# Nanobody mutations at the interface with UPF0102 protein AN396_10760

A tyrosine projecting from a helix marked the centre of the binding site on UPF0102 protein AN396_10760, from an unclassified Candidatus Epulonipiscium. The binder was a 119-residue nanobody. All structures and changes in binding described here were computed, and none was checked by experiment.

Target sequence, possibly a single domain: MQERKTSVEIGKYYEDVAAQFLIDKGYTILKRNYRKKYEGEIDIICQRDDNIVFVEVKYRKSVRYGFPREFITYKKQNRIITVSKYYMMEEYNYDAVYTYDVIEICNDNINHIENAFFGG

Starting nanobody: QVQLVESGGGLVQAGGSLRLSCAASGSISNILKMGWYRQAPGKQRELVAAILLTGIIKYADSVKGRFTISRDNAKNTVYLQMNSLKPGDTAVYYCNLLQLDDEDGWDYWGQGTQVTVSS

This is the structural model for those sequences.
Amino acid sequence: MQERKTSVEIGKYYEDVAAQFLIDKGYTILKRNYRKKYEGEIDIICQRDDNIVFVEVKYRKSVRYGFPREFITYKKQNRIITVSKYYMMEEYNYDAVYTYDVIEICNDNINHIENAFFGG
Amino acid sequence: QVQLVESGGGLVQAGGSLRLSCAASGSISNILKMGWYRQAPGKQRELVAAILLTGIIKYADSVKGRFTISRDNAKNTVYLQMNSLKPGDTAVYYCNLLQLDDEDGWDYWGQGTQVTVSS
Repeated sequence: MQERKTSVEIGKYYEDVAAQFLIDKGYTILKRNYRKKYEGEIDIICQRDDNIVFVEVKYRKSVRYGFPREFITYKKQNRIITVSKYYMMEEYNYDAVYTYDVIEICNDNINHIENAFFGG
Repeated sequence: QVQLVESGGGLVQAGGSLRLSCAASGSISNILKMGWYRQAPGKQRELVAAILLTGIIKYADSVKGRFTISRDNAKNTVYLQMNSLKPGDTAVYYCNLLQLDDEDGWDYWGQGTQVTVSS
């Protein structure tokens, strides 16, 4: 039996890869796909030691197109920062240490970019 | 098109071992995942073990430490070594392969092999 997968389902696969990669590196996953209506979404929120980490996952589905090394746009960064502040207000005090990371997945390569950008 | 051929299921006493094999053939391309799911009567199909990109391995909590997944890339074959089997492991076990064929994602399933663990 065979079934064609949607782009959403393939995206979920790559997010699962990123999440397991973080677990293998010693992170604890706190939340997946945290959304704030009209503000945006954070792919993975995790923790290692006392540091909260907000993670954006970037991926490609085909080796034919190569590996994009695009920076996250200023608009996207601002959305992630805004949504992260909602998360921190709902779950934490403002005193927590936190960072914004990117996980890039292309072909058989995972690149974890710690402190990819700064909030605030 | 991809065909998955499963083998190694059967009846075993609790505490015993079985080794499942799944050979993939046909138009193999960018394999994203190969692994095993299982379904017991009246339950939803659940992940047992999978090998993902870059060799990342994922296990269900209920089998961790007892089951080991491995893959022979030359043969496009995935194996599941099942040790310390319990009656709760009784299920139909399905081989699964997810691949990219050009830009399209395709999920393939085997016919399933019955594993029955007696008390």

Numbering runs sequentially along each chain, without an antibody scheme, and mutations always refer to the nanobody. Initially, its Leu32, Leu52, Leu53 and Leu98 surrounded target Tyr13, while CDR3 and the adjoining framework hydrogen-bonded to the backbone of the target's N-terminal segment. Each mutant was made from, and compared with, the best design so far.

## 1. E103Y+D104S+D107K

In CDR3, Glu103 grazed target Lys61 and Tyr65, Asp104 formed a salt bridge with target Arg4, and Asp107 formed one with target Lys5. The mutant was a poorer predicted binder and was set aside. Lys107 paired with target Glu9 but lay near the like-charged Arg4. The pose shifted, and nanobody Leu32 and Leu53 lost their backbone hydrogen bonds to target Tyr13, which probably outweighed the new pairing.

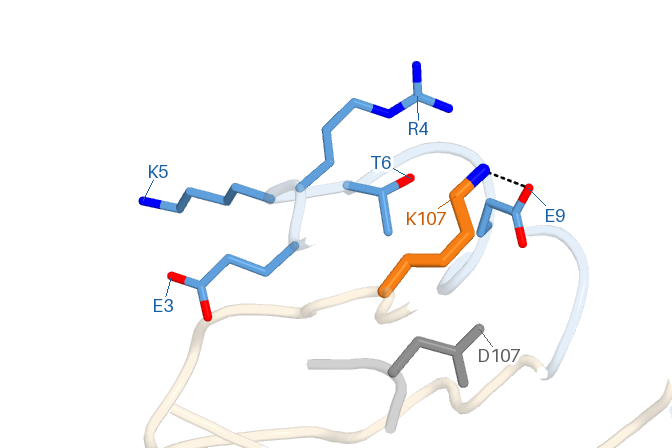
D107K near target Arg4, Lys5 and Glu9, with the old side chain gray, the new one orange and target residues blue. Dashes in these pictures mark polar contacts in a single prediction; the text follows the consensus of the predictions, so the two can differ.

## 2. N30M+K33L+E103L

Nanobody Asn30 had no steady partner, Lys33 brushed target Tyr13, and Glu103 lay at the edge of target Lys61 and Tyr65. By the model, this mutant was far less likely to bind. It could not be docked reliably, an effect that such slight original contacts did not explain.

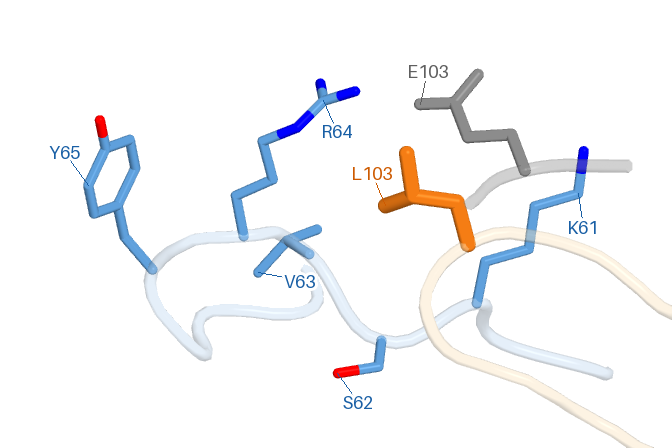
E103L near target Lys61, Arg64 and Tyr65.

## 3. L53V+I57V+D102T

Nanobody Leu53 rested against target Tyr13 and Tyr14, Ile57 skimmed target Gln20, and Asp102 had no lasting contact. The combination was predicted to be highly damaging, and no dependable complex emerged. Valine may have been too short to fill the space of Leu53, although that mutation was not tested alone.

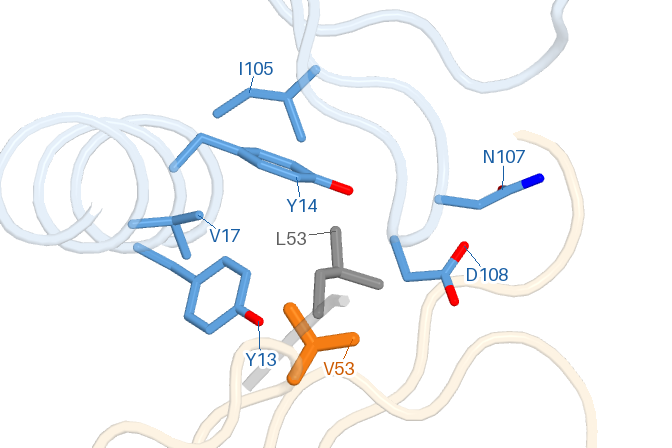
L53V beside target Tyr13, Tyr14 and Val17.

## 4. L52V+L53I+L100E

Nanobody Leu52 and Leu53 together covered target Tyr13, Tyr14 and Val17, while Leu100 only just reached target Tyr14 and Lys61. The mutant was far inferior by the score, with no settled binding mode. Valine and isoleucine branch closer to the backbone than leucine and may have fitted the helix poorly, though the new charge could also have contributed.

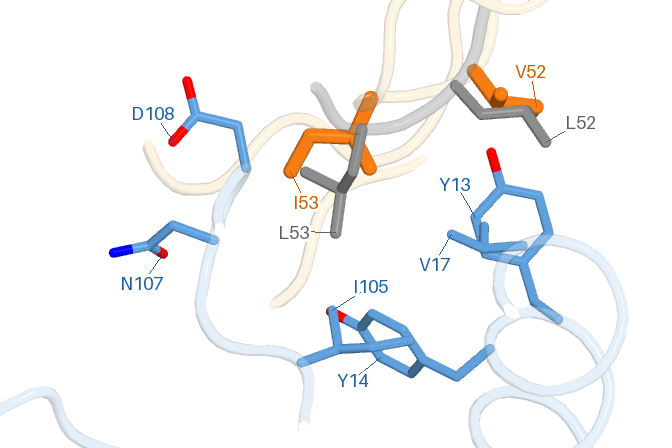
L53I and L52V near target Tyr13, Tyr14 and Val17.

## 5. L32V+T54A+E103S+W106E

Nanobody Leu32 contacted target Tyr13, Thr54 met target Asp108 through Ile110, and Glu103 was peripheral. Trp106 lay across target Gln2, Glu3 and Arg4. The result was a much poorer predicted binder whose placement was uncertain. Shrinking side chains in several parts of the interface probably removed too much packing.

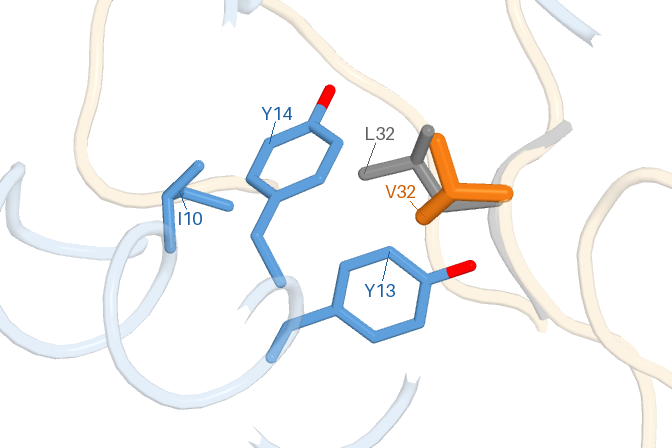
L32V, overlaid on the earlier design's pose, near target Ile10, Tyr13 and Tyr14.

## 6. I56E

Ile56 in CDR2 leaned against target Gln20 and Phe21. This single mutation made binding far less likely, by the model, and left no credible pose. Glutamate presumably suited the site badly because it put a charge against an aromatic ring, in a region bordered by target Asp16 and Asp24.

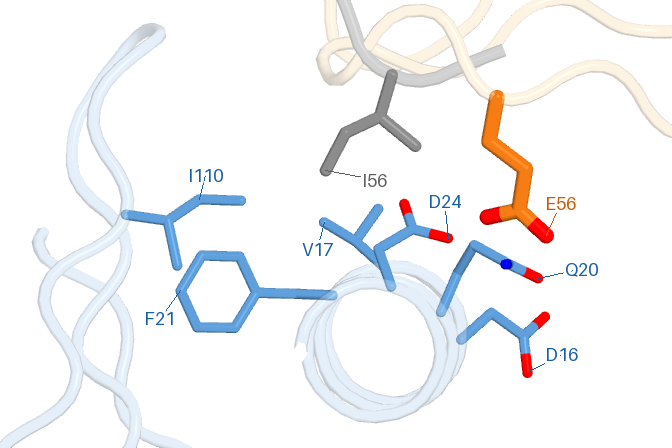
I56E near target Asp16, Gln20, Phe21 and Asp24.

## 7. L53F+L100R+D102S+D107V

Nanobody Leu53 sat against target Tyr13 and Tyr14, and Asp107 paired with target Lys5; Leu100 and Asp102 made little or no contact. The set was predicted to be severely damaging, and the model found no convincing arrangement. Phenylalanine may have crowded the helix, but the accompanying mutations obscured the cause.

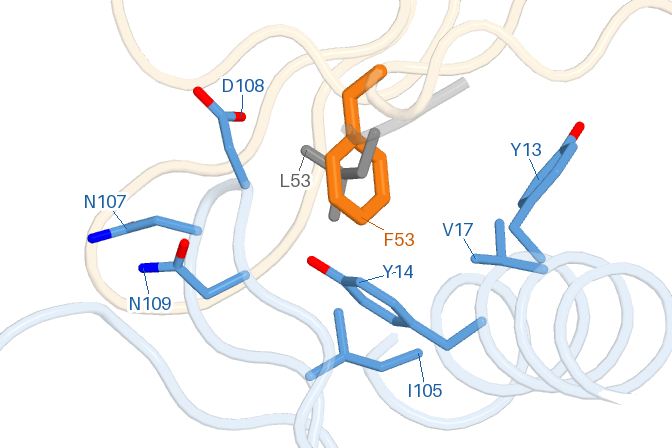
L53F near target Tyr13, Tyr14, Val17 and Asp108.

## 8. L52F+L100V+G105L+D107G

Nanobody Leu52 touched target Tyr13 and Val17, and Leu100 was marginal. Gly105 and Asp107 made backbone hydrogen bonds to target Lys5 and Glu3, respectively. By the score the mutant was greatly inferior, and its docking was unresolved. A flexible glycine at 107 might have loosened the backbone pairing, or Phe52 might have fitted badly. The starting nanobody remained the best design so far.

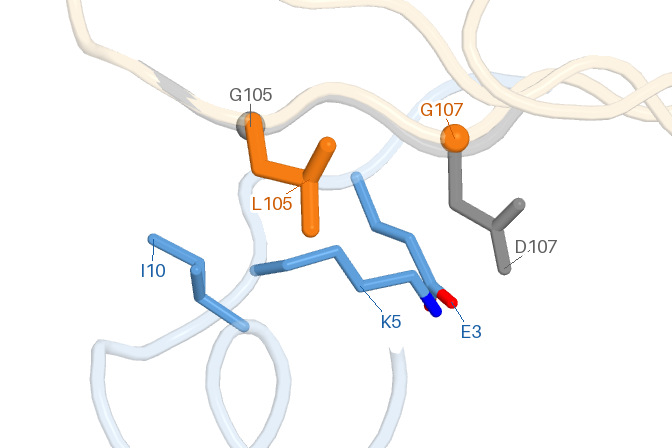
D107G and G105L near target Glu3, Lys5 and Ile10.

## 9. T54K+E103D+D107S

Nanobody Thr54 contacted target Asp108 through Ile110, and Glu103 grazed target Lys61 and Tyr65. Asp107 paired with target Lys5 but also lay close to the acidic Glu3. The mutant was a better predicted binder and became the best design so far.

Ser107 kept the backbone bond to target Glu3 while shedding both the repulsion and the salt bridge, and Lys54 lay against target Asp108. Nanobody Leu53 exchanged target Tyr14 for Val17 and Asp108, and Leu98 reached target Ile10. Better charge matching or this repacking may have helped, but no mutation could be credited individually.

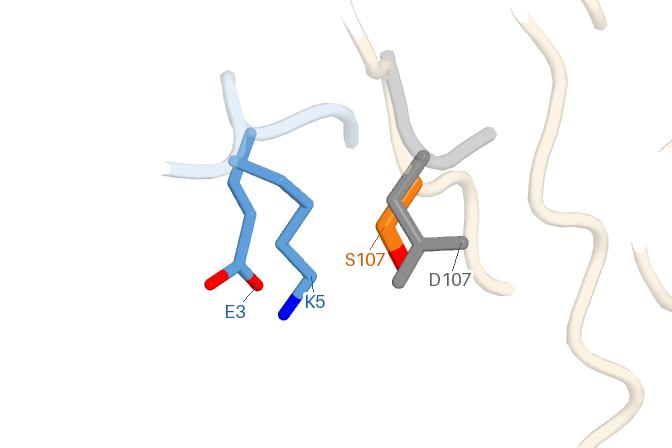
D107S beside target Glu3 and Lys5.

## 10. L98H+S107V+Y108W

Nanobody Leu98 touched target Ile10 and Tyr13, Ser107 bonded to the backbone of target Glu3, and Tyr108 met target Gln2. The model rated this mutant much less likely to bind and could not position it with confidence. A polar histidine in the hydrophobic contact made by Leu98 was one plausible cause.

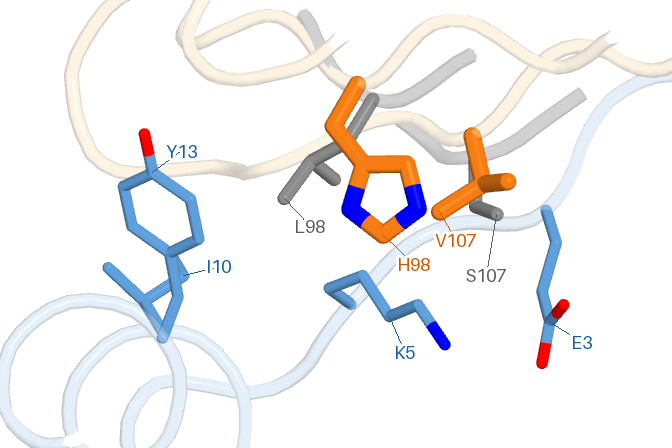
S107V and L98H near target Glu3, Lys5, Ile10 and Tyr13.

## 11. Y108L

Nanobody Tyr108 rested on target Gln2. Replacing it was predicted to be damaging, and tyrosine was retained. Leu108 still touched the same glutamine, which suggested that a flat ring served there better than a smaller aliphatic group.

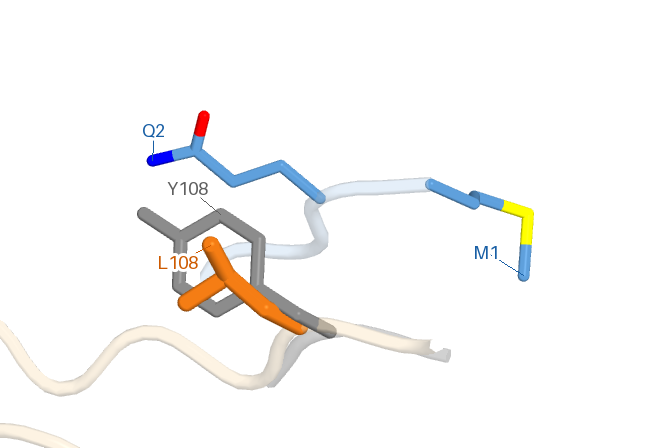
Y108L beside target Met1 and Gln2.

## 12. G105D

Nanobody Gly105 formed a backbone hydrogen bond with target Lys5. The aspartate mutant proved far inferior by the score and lacked a trustworthy pose. Despite the nearby target Lys5 and Lys61, a short carboxylate may have been costly to bury beside the hydrophobic Ile10.

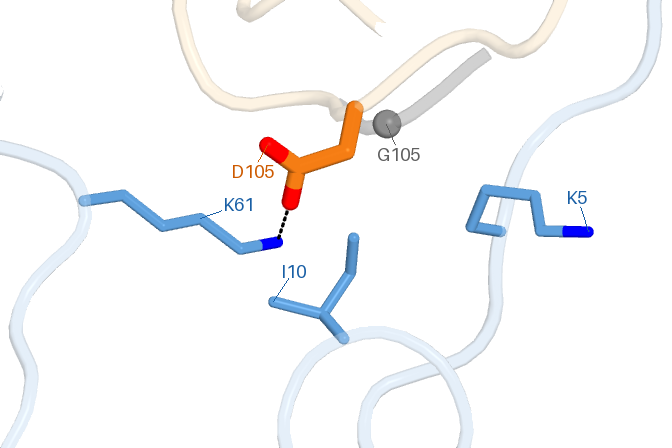
G105D near target Lys5, Ile10 and Lys61.

## 13. D104Y

Nanobody Asp104 made a salt bridge with target Arg4. Tyrosine was predicted to be tolerated, with no clear gain, and was not carried forward. It lay against the same arginine, so contact with the ring apparently compensated for the lost ion pair.

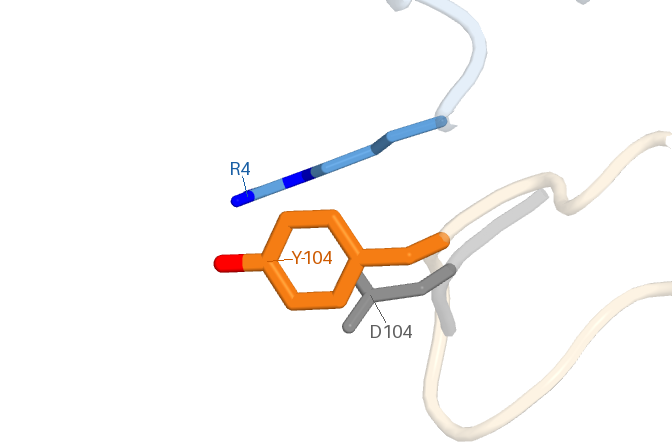
D104Y beside target Arg4.

## 14. K58L+W106E+Y108L

Nanobody Lys58 paired with target Asp16, Trp106 spanned target Gln2 to Arg4, and Tyr108 touched target Gln2. This was a far poorer predicted binder and was discarded. Leu58 met target Gln20 but could form no salt bridge, while Glu106 and Leu108 contacted only Gln2. The drop exceeded that from Y108L alone, implicating the loss of the tryptophan, the lysine or both.

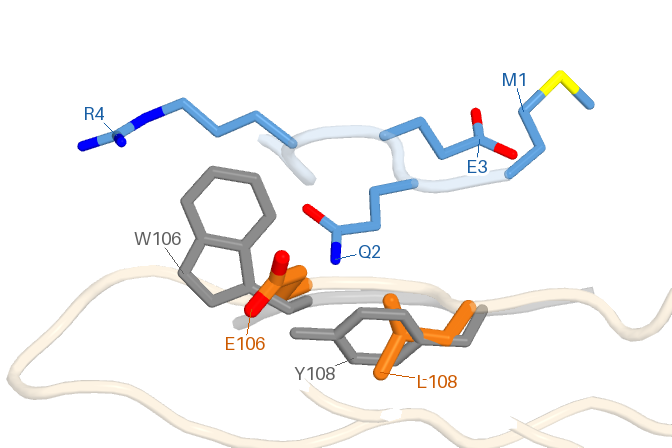
W106E and Y108L along target Met1, Gln2, Glu3 and Arg4.

## 15. G55S

Gly55 in CDR2 had no steady contact with the target. The mutation was predicted to be advantageous, and the mutant became the best design so far. Ser55 made no steady contact either, but nanobody Leu53 gained target Ile110 and Lys58 gained target Gln20. The effect was probably indirect, with serine restraining the loop in a useful shape.

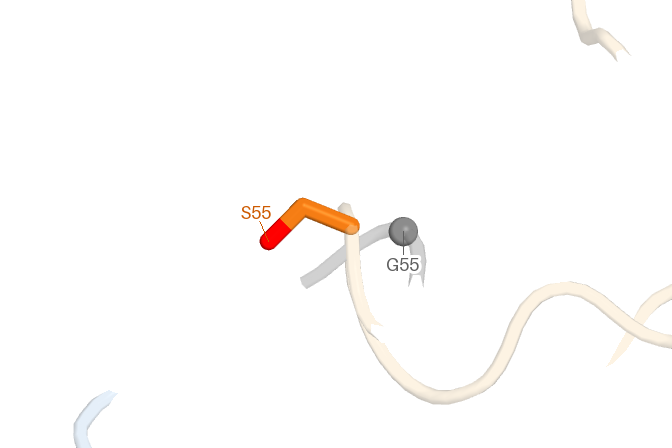
G55S, with no target residue close enough to be drawn.

## 16. K33E+K54R+L98Y+D102G

Nanobody Lys33 brushed target Tyr13, Lys54 touched target Asp108, Leu98 met target Ile10 and Tyr13, and Asp102 had no regular partner. By the model, the mutant was less likely to bind, and it was dropped. Tyr98 reached target Lys5 in place of Ile10, and nanobody Leu53 lost target Asp108. These packing losses may have mattered more than the relief of a repulsion between nanobody Lys58 and target Arg32.

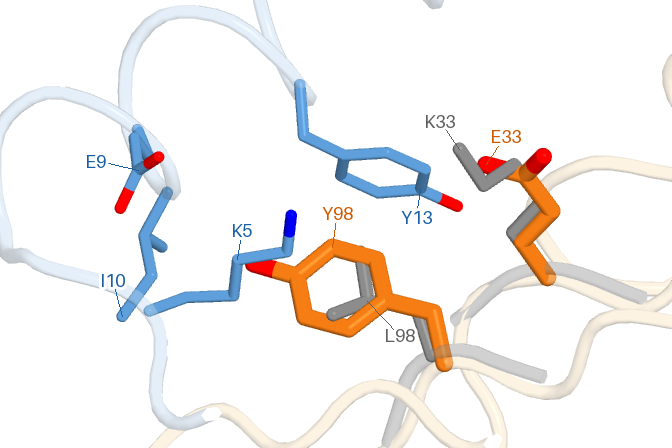
L98Y and K33E near target Lys5, Ile10 and Tyr13.

## 17. K54T+I57L+S107D

Nanobody Lys54 touched target Asp108, Ile57 skimmed target Gln20, and Ser107 lay along target Glu3 and Lys5. The mutant was about equal by the score and was not adopted. Asp107 regained both the salt bridge to target Lys5 and the repulsion from Glu3, which may have cancelled, and nanobody Leu52 lost target Tyr13. Since two mutations of mutant 9 were reversed here, neither Lys54 nor Ser107 appeared essential.

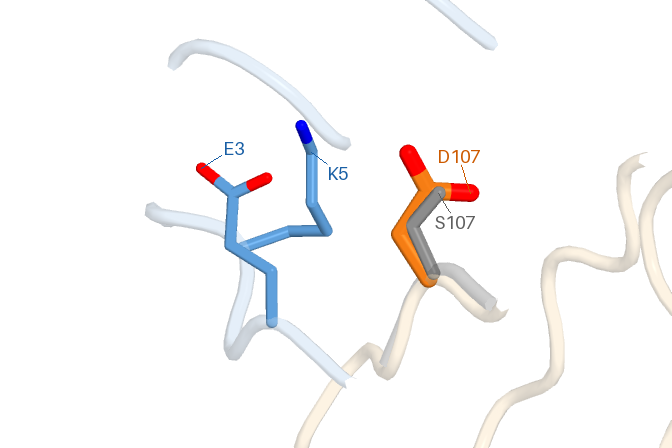
S107D beside target Glu3 and Lys5.

## 18. S29T+N30R+I57A+G105Y

Nanobody Ser29 and Asn30 had no steady partners, Ile57 grazed target Gln20, and Gly105 bonded to the backbone of target Lys5. The mutant was superior by the score and became the best design so far.

Tyr105 kept the backbone bond, nestled among target Lys5, Ile10, Tyr14 and Lys61, and hydrogen-bonded to Tyr14. Arg30 made hydrogen bonds to target Asn107 and the backbone of Lys61. Nanobody Asp103 traded a salt bridge with target Lys61 for a backbone hydrogen bond, and Leu52 lost target Tyr13. Because Thr29 and Ala57 added no contacts, the longer reach of Tyr105 and Arg30 was the likeliest source of the gain, though neither was tested alone.

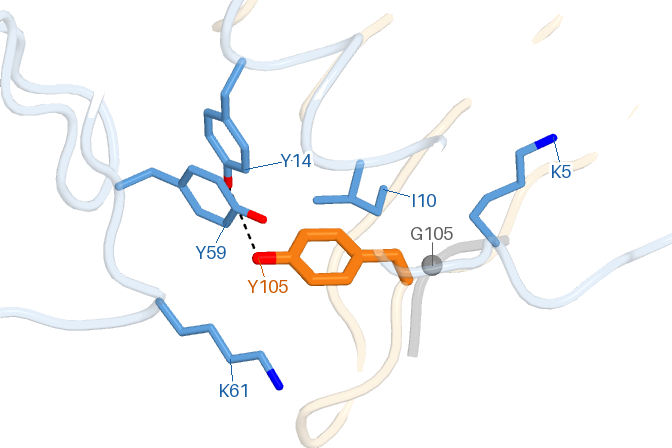
G105Y among target Lys5, Ile10, Tyr14, Tyr59 and Lys61.

## The resulting design

Mutant 18 was the best overall, a far better predicted binder than the starting nanobody, with a confidently modelled interface. It carried S29T+N30R+T54K+G55S+I57A+E103D+G105Y+D107S.

Final sequence: QVQLVESGGGLVQAGGSLRLSCAASGSITRILKMGWYRQAPGKQRELVAAILLKSIAKYADSVKGRFTISRDNAKNTVYLQMNSLKPGDTAVYYCNLLQLDDDDYWSYWGQGTQVTVSS

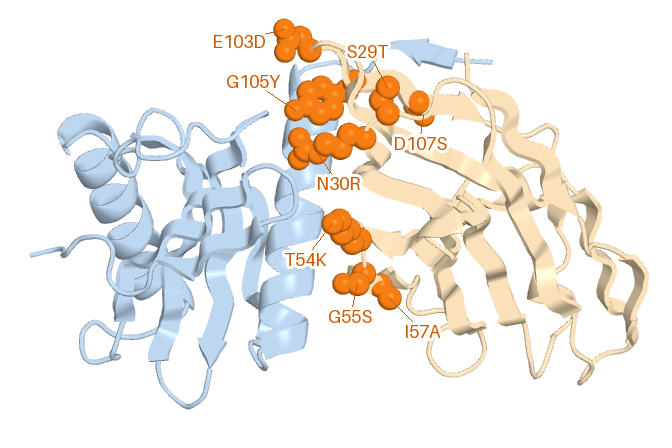
The whole final complex, with the target pale blue, the nanobody pale orange and side chains that differ from the start as orange spheres.

## What the target wants from a binder

The predictions favored a hydrophobic cover over target Ile10, Tyr13, Val17 and Gln20, supplied by nanobody leucines at 32, 52, 53 and 98 and isoleucine at 56. Every mutant that replaced one of these fared worse, although only position 56 was tested alone.

Along the target's N-terminal segment, they favored backbone pairing through nanobody positions 105, 107 and 109, supported by aromatic side chains at 106 and 108. Position 104 accepted aspartate or tyrosine against target Arg4, and 107 accepted serine or aspartate.

Around this core, the best predicted binder placed a tyrosine at 105 between target Ile10, Tyr14 and Lys61, an arginine at 30 toward target Asn107, and lysines at 54 and 58 opposite target Asp108 and Asp16. Serine was preferred to glycine at 55.

The predictions argued most directly against glutamate at 56, aspartate at 105 and leucine at 108. With less certainty, they also disfavored reshaping the leucines around target Tyr13, replacing nanobody Trp106 with an acid, or placing lysine at 107.